The starting design is a 68-residue minibinder with four helices and a C-terminal strand, set against a DUF4145 domain-containing protein from Pseudomonadota.

Target: MAESITLQIDPEAEVRIERVRKHLPSGSDLTLIALKGHLLAEEALDDLIRFYCKNPEHLADVEIRFQVKTRLARALSDHVVWPGLWPLLDALNTVRNDLAHNLDSPKLKDRINRFLVLRKELAPLLNDPKIDPSNWDAIAERFRSDISLLLGQLTGAGMMVRTLESQAQPIIPTDAAQ

Starting binder: MDYLEEYVDLVEKNLGRKLTEEKRKEIIEKARKLIDELAEKLGDESEEYKRYLARPPGGYYFLNIKFN

The binder's strand pairs with the target's N-terminal strand, making backbone hydrogen bonds to Ser4, Thr6 and Gln8. Its second helix runs alongside, covering the target's Ile5, Leu7, Ile9 and Ile17, while its third and fourth helices meet the target helix that carries Leu149, Gly152 and Met160. All the structures and outcomes here come from computation, with no affinity measured. Each round makes its swaps on the working design, the best so far, and is judged against it.

The first round puts glutamine in place of Pro56, a loop residue that grazes the target's Gln153, and glycine in place of Asn64, which hydrogen-bonds to the target's Gln8 and Asp10. For this binder, the pair is predicted to hinder binding and is dropped. The variant has no reliable placement on the target. Both swaps could loosen the backbone, and glycine also removes the side chain that meets Asp10, but their effects cannot be separated.

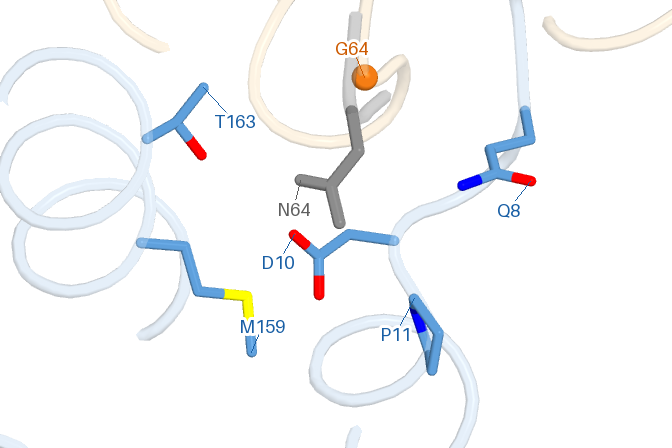
Glycine in place of Asn64 near the target's Gln8 and Asp10, with the old side chain gray, the new one orange and target residues blue. These views use one predicted model apiece and draw its polar contacts as dashes; some don't hold up in repeat predictions, and the text doesn't count them.

Next come tryptophan in place of Tyr61, which has no lasting target contact, and isoleucine in place of Lys66, whose backbone pairs with the target's Thr6. When these are introduced, the modelled complex is weaker, so the starting design stays. The pose is again uncertain. Isoleucine can make the same backbone bond, and the known contacts do not explain the loss.

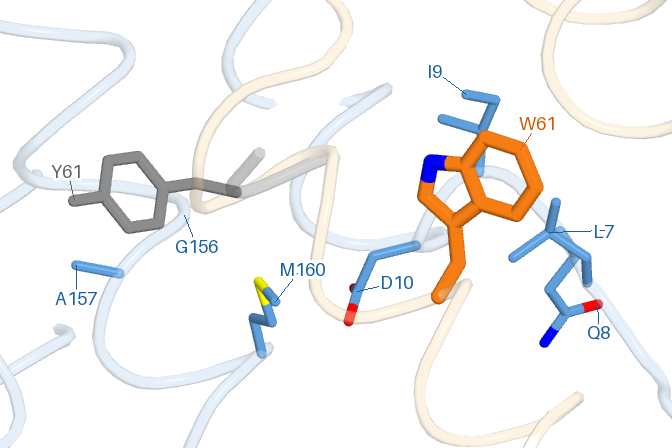
Tryptophan in place of Tyr61, overlaid on the earlier pose, near the target's Ile9, Gly156 and Met160.

Round three tries glutamine in place of Ile65, a strand residue lying against the target's Ile5 and Leu7. After this swap, the binder is predicted to bind more loosely, and isoleucine stays. No dependable pose emerges, but a polar amide is probably a poor partner for two aliphatic side chains, and it lacks isoleucine's preference for strands.

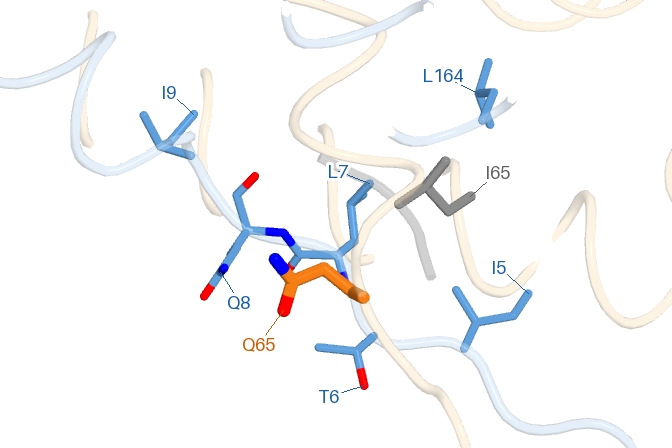
Glutamine in place of Ile65, overlaid on the earlier pose, beside the target's Ile5 and Leu7.

Round four combines glutamine in place of Ile65 with methionine in place of Arg51, which only brushes the target's Leu126. It would seem that these leave predicted affinity lower, and neither is kept. The binder still has no settled position. The glutamine does this unaided, so we learn only that methionine does not rescue it.

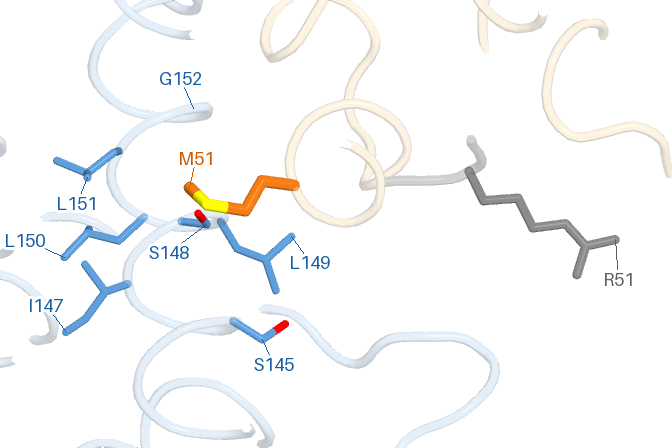
Methionine in place of Arg51, overlaid on the earlier pose, near the target's Ser148, Leu149 and Gly152.

Then comes glutamine in place of Leu63, which lightly touches the target's Leu7, Gln8 and Ile9. With it, the binder is expected to bind less tightly, and leucine stays. The placement is too doubtful to read contacts from. Such light contacts hardly explain the result, though leucine may help hold the binder's strand against its own helices.

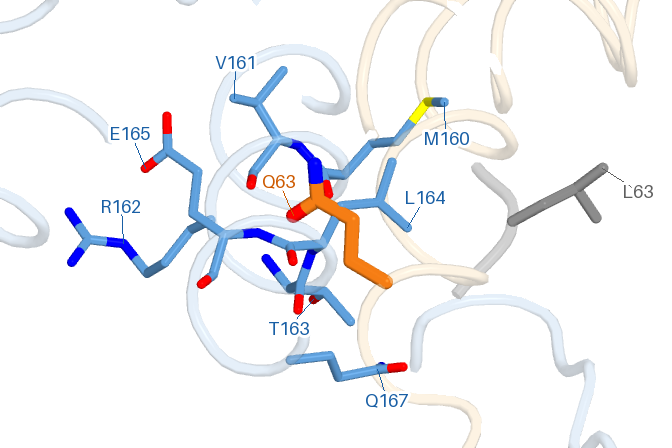
Glutamine in place of Leu63, overlaid on the earlier pose, near the target's Met160, Thr163 and Leu164.

Round six has isoleucine in place of Leu38, which rests on the target's Ile17, and phenylalanine in place of Tyr52, which contacts the target's Leu149 and hydrogen-bonds to its backbone. Compared with the working design, the pair produces tighter predicted binding, and both swaps carry forward. The pose shifts, bringing Ile38 onto the target's Ile9 and Phe52 against its Arg16, Ile17, Val20, Leu151 and Gly152. A ring without a hydroxyl may settle more easily on that largely nonpolar surface, but either swap could be responsible.

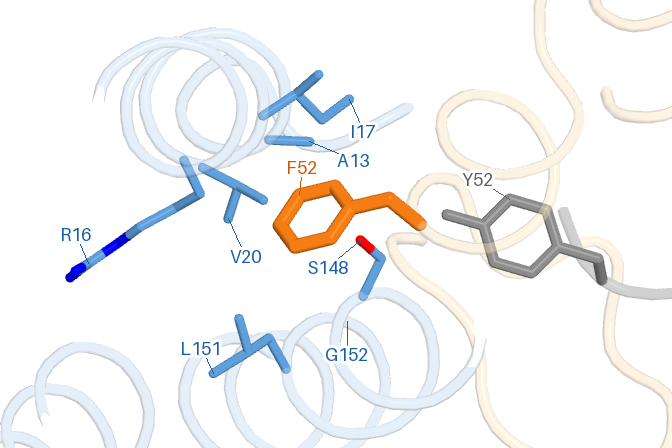
Phenylalanine in place of Tyr52, with the old binder overlaid on the new pose, near the target's Ile17, Val20 and Leu151.

The next swap is phenylalanine in place of Tyr49, which lies against the target's Ile17 and Arg21. For this binder, it is predicted to help binding greatly, and it joins the working design. The binder moves again. Phe49 now sits on the target's Ser148 and Leu149, while the binder's Ile38 and Lys41 take up contact with Ile17. Losing the hydroxyl probably lets the ring bed down on this helix without burying a polar group.

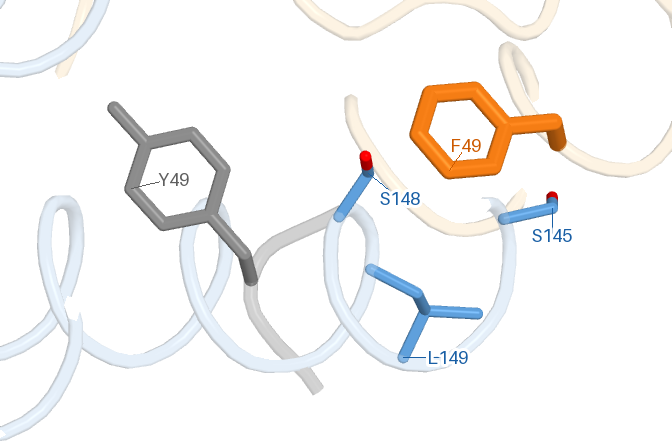
Phenylalanine in place of Tyr49, with the old binder overlaid on the new pose, beside the target's Ser145, Ser148 and Leu149.

Round eight brings tryptophan in place of Glu48, which touches the target's Leu125 to Asn127 and hydrogen-bonds to the last of these, and histidine in place of Phe67, which lies on the target's Glu3 and Ile5. When they are introduced, the modelled complex is much weaker, and both are discarded. The binder adopts a different pose, with Trp48 on the target's Arg144 and His67 keeping only Glu3. Added bulk at the loop or lost nonpolar cover over Ile5 could each be the cause.

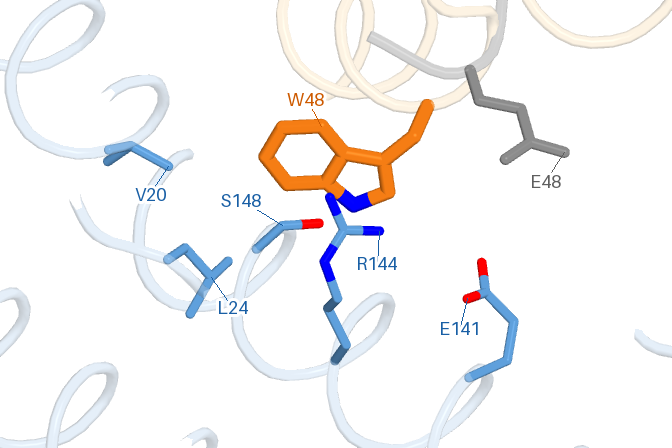
Tryptophan in place of Glu48, with the old binder overlaid on the new pose, near the target's Glu141, Arg144 and Ser148.

Round nine tries leucine in place of Phe49, the ring on the target's Ser148 and Leu149. After this swap, the binder is predicted to bind far more loosely, so phenylalanine stays. Leu49 finds no stable partner, the pose shifts, and the binder's Asp44 loses its salt bridge to the target's Arg142. Taken with the tyrosine result, this suggests the site needs both the reach of a ring and a nonpolar tip.

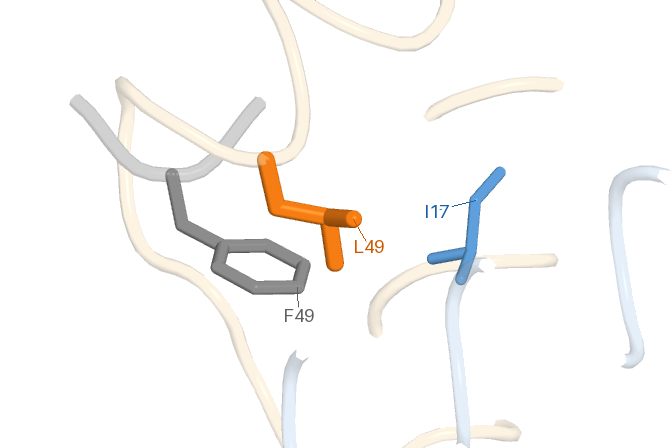
Leucine in place of Phe49, with the old binder overlaid on the new pose, and the target's Ile17.

Now we have leucine in place of Phe62, which makes a backbone hydrogen bond with the target's Asp10 and covers its Gly152, Thr155 and Gly156. It would seem that this leaves predicted affinity much higher, and it carries forward. Leu62 keeps the backbone bond and the contacts with Thr155 and Gly156. Elsewhere, the binder's Glu37 gains the target's Ile9, and its Phe52 gains the target's Leu125. The glycines leave the target helix fairly flat here, and a smaller hydrophobic side chain may let the two surfaces fit more snugly.

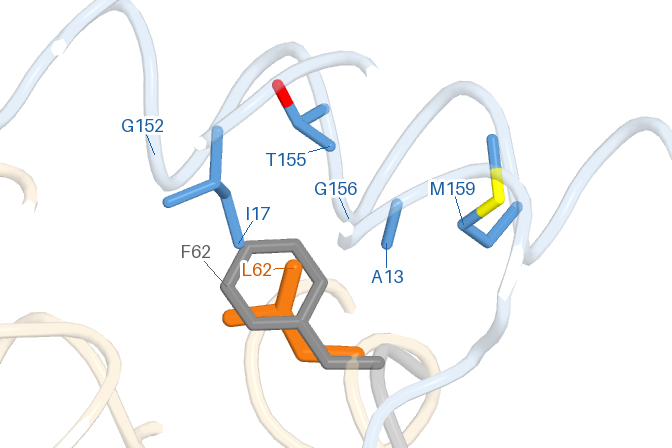
Leucine in place of Phe62, near the target's Gly152, Thr155 and Gly156.

Round eleven puts aspartate in place of Arg17, a binder loop residue that forms a salt bridge with the target's Glu3. With this swap, the binder is expected to bind much less tightly, and arginine stays. Asp17 holds no contact, and as the pose shifts the binder's Ile38 leaves the target's Ile17. The likely reason is that a long, positive partner for Glu3 has become a short, negative one.

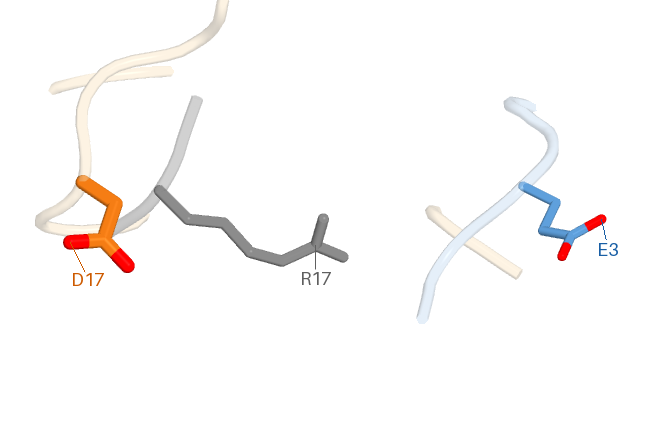
Aspartate in place of Arg17, with the target's Glu3.

Next is asparagine in place of Leu62, which sits on the target's Thr155 and Gly156 and bonds to the backbone of its Asp10. Compared with the working design, this produces far looser predicted binding and is rejected. Asn62 merely skims the target's Gln8 and Asp10, the backbone bond is gone, and in the shifted pose the binder's Lys41 loses its salt bridge to the target's Glu14. Asparagine is near leucine in size, so the position apparently needs hydrophobicity as well as modest bulk.

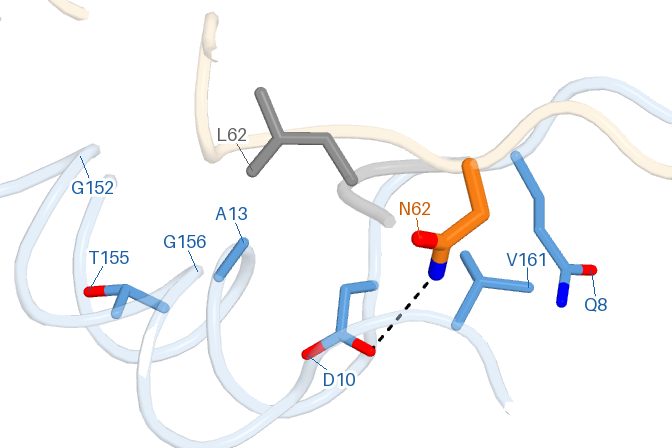
Asparagine in place of Leu62, near the target's Gln8, Asp10, Thr155 and Gly156.

Round thirteen tries aspartate in place of Glu48, which now touches the target's Leu125. For this binder, the swap is predicted to be about neutral for binding, and the working design keeps glutamate. Asp48 touches the neighbouring Leu126 instead, and the binder's Phe52 loses a contact with the target's Gln153. The charge is preserved, and this loop seems to accommodate either length of acid.

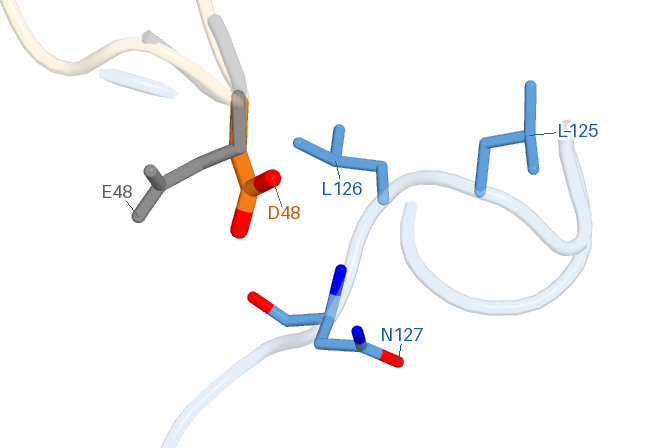
Aspartate in place of Glu48, beside the target's Leu125, Leu126 and Asn127.

Then come glutamate in place of Leu53, which rests on the target's Gly152 and hydrogen-bonds through its backbone to Gln153, and isoleucine in place of Leu63, which contacts the target's Ile9. When these are introduced, the modelled complex is far weaker, and neither is kept. The pose shifts, leaving Glu53 in faint contact with the target's Leu126 and Ile63 on its Leu7. A charge against the bare face of a glycine is a plausible problem, but the altered branching at position 63 may matter too.

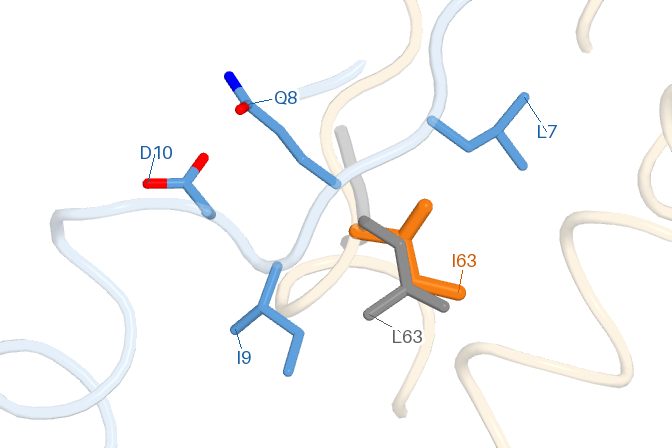
Isoleucine in place of Leu63, beside the target's Leu7, Gln8 and Ile9.

Round fifteen puts alanine in place of Ile27, which reaches from the second helix to the target's Ile5. After this swap, the binder is predicted to bind much more loosely, so isoleucine stays. Ala27 only just reaches the target's Ile5 and Leu7. A methyl group probably leaves a gap where helix and paired strands meet.

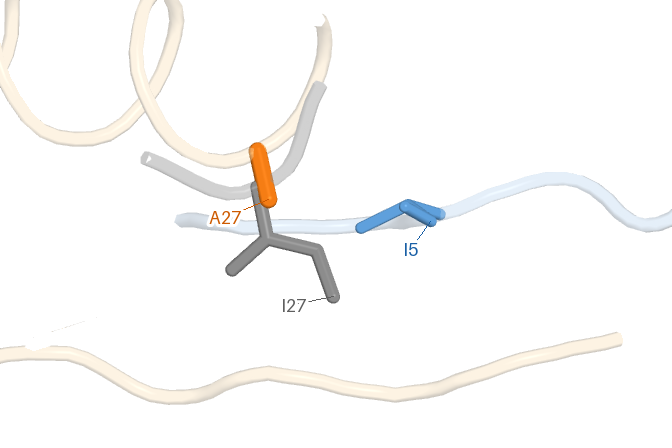
Alanine in place of Ile27, with the target's Ile5.

The following swap is glutamine in place of Pro57, which lies on the target's Met160. It would seem that this leaves predicted affinity far lower, and proline is retained. The variant cannot be placed with any certainty. Proline may both stiffen the start of the fourth helix and offer methionine a nonpolar ring, and glutamine does neither.

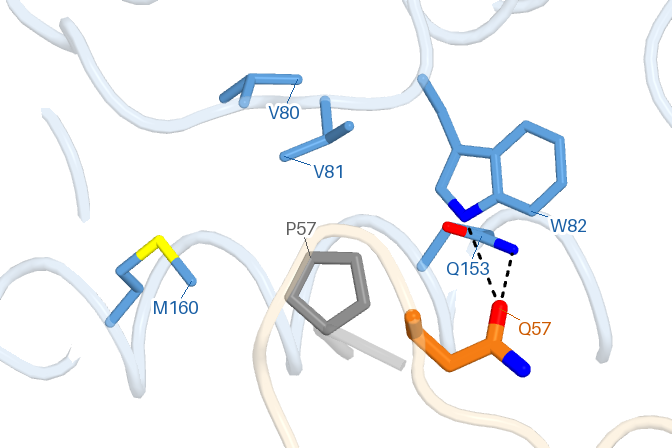
Glutamine in place of Pro57, near the target's Trp82, Gln153 and Met160.

Round seventeen has threonine in place of Gly58, which grazes the target's Gln153, Gly156 and Ala157. With it, the binder is expected to bind about as tightly, and glycine stays. Thr58 meets the target's Trp82, Gly156 and Ala157 and hydrogen-bonds to Gln153. However, the binder's Leu53 loses its own bond to Gln153, and Phe52 trades the target's Leu125 for Leu122, so gains and losses may simply cancel.

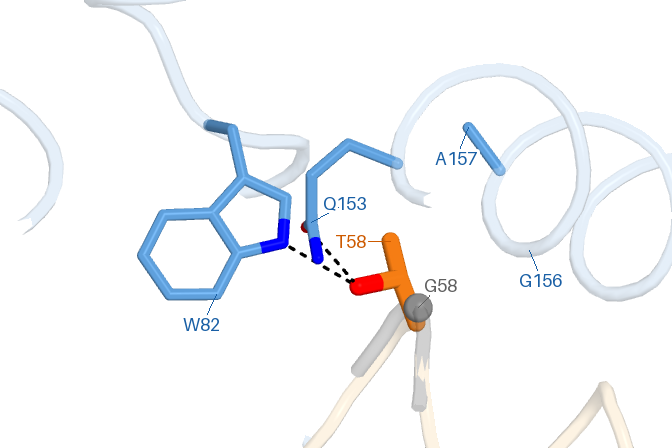
Threonine in place of Gly58, among the target's Trp82, Gln153, Gly156 and Ala157.

Round eighteen pairs glutamate in place of Ala31, which lightly touches the target's Leu7, with valine in place of Asp44, which forms a salt bridge with the target's Arg142 and a hydrogen bond to its Ser145. Compared with the working design, the pair produces much looser predicted binding and is dropped. In a different pose, Glu31 has no steady partner and Val44 just brushes the target's Leu125. Valine can make neither of aspartate's polar bonds, and glutamate brings charge near a nonpolar patch, so either could be at fault.

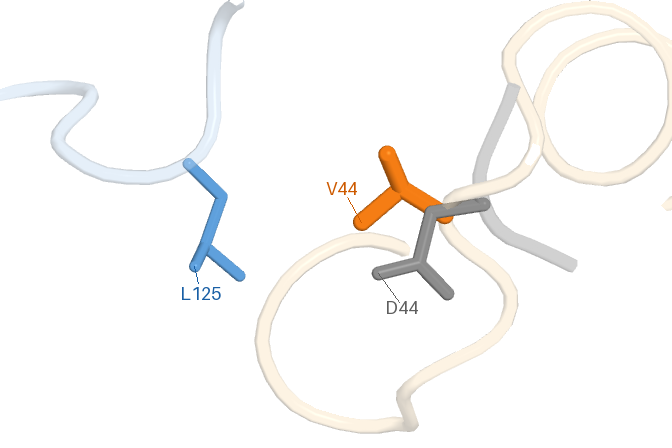
Valine in place of Asp44, with the old binder overlaid on the new pose, and the target's Leu125.

The best design overall is the one from round ten, carrying Ile38, Phe49, Phe52 and Leu62. It is predicted to bind far better than the start, with a confidently modelled interface.

Final binder: MDYLEEYVDLVEKNLGRKLTEEKRKEIIEKARKLIDEIAEKLGDESEEFKRFLARPPGGYYLLNIKFN

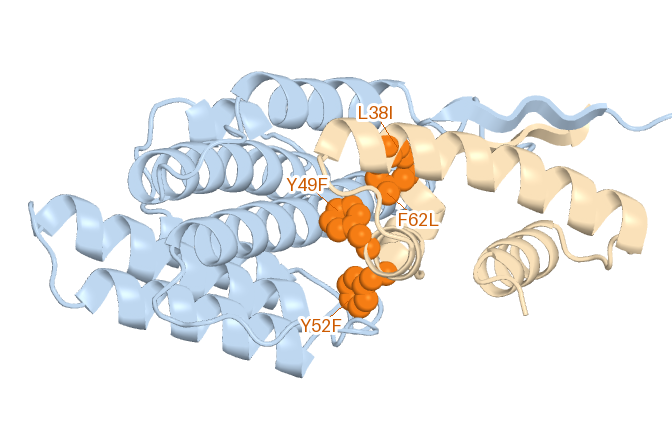
The final complex, with the target pale blue, the binder pale orange and the side chains that differ from the start as orange spheres.

The predictions favor a binder that pairs with the target's N-terminal strand and covers its Ile5, Leu7 and Ile9 with substantial hydrophobic side chains, notably Ile27, Leu63 and Ile65. Against the target helix from Ser148 to Met160, they favor phenylalanine at binder position 49, leucine at 62 and proline at 57. Phe52, which ends up among the target's Trp82, Leu125 and Leu149, belongs to this surface too, though it and Ile38 are only tested together. Around these, the favored design matches charges, with Arg17 facing the target's Glu3, Lys41 its Glu14 and Asp44 its Arg142. There is some latitude for aspartate at 48 and threonine at 58. What the predictions argue against is polar amides at 57, 62, 63 and 65, a hydroxyl or a smaller side chain at 49, the bulk of phenylalanine at 62, trimming position 27 to alanine, and an acid at 17.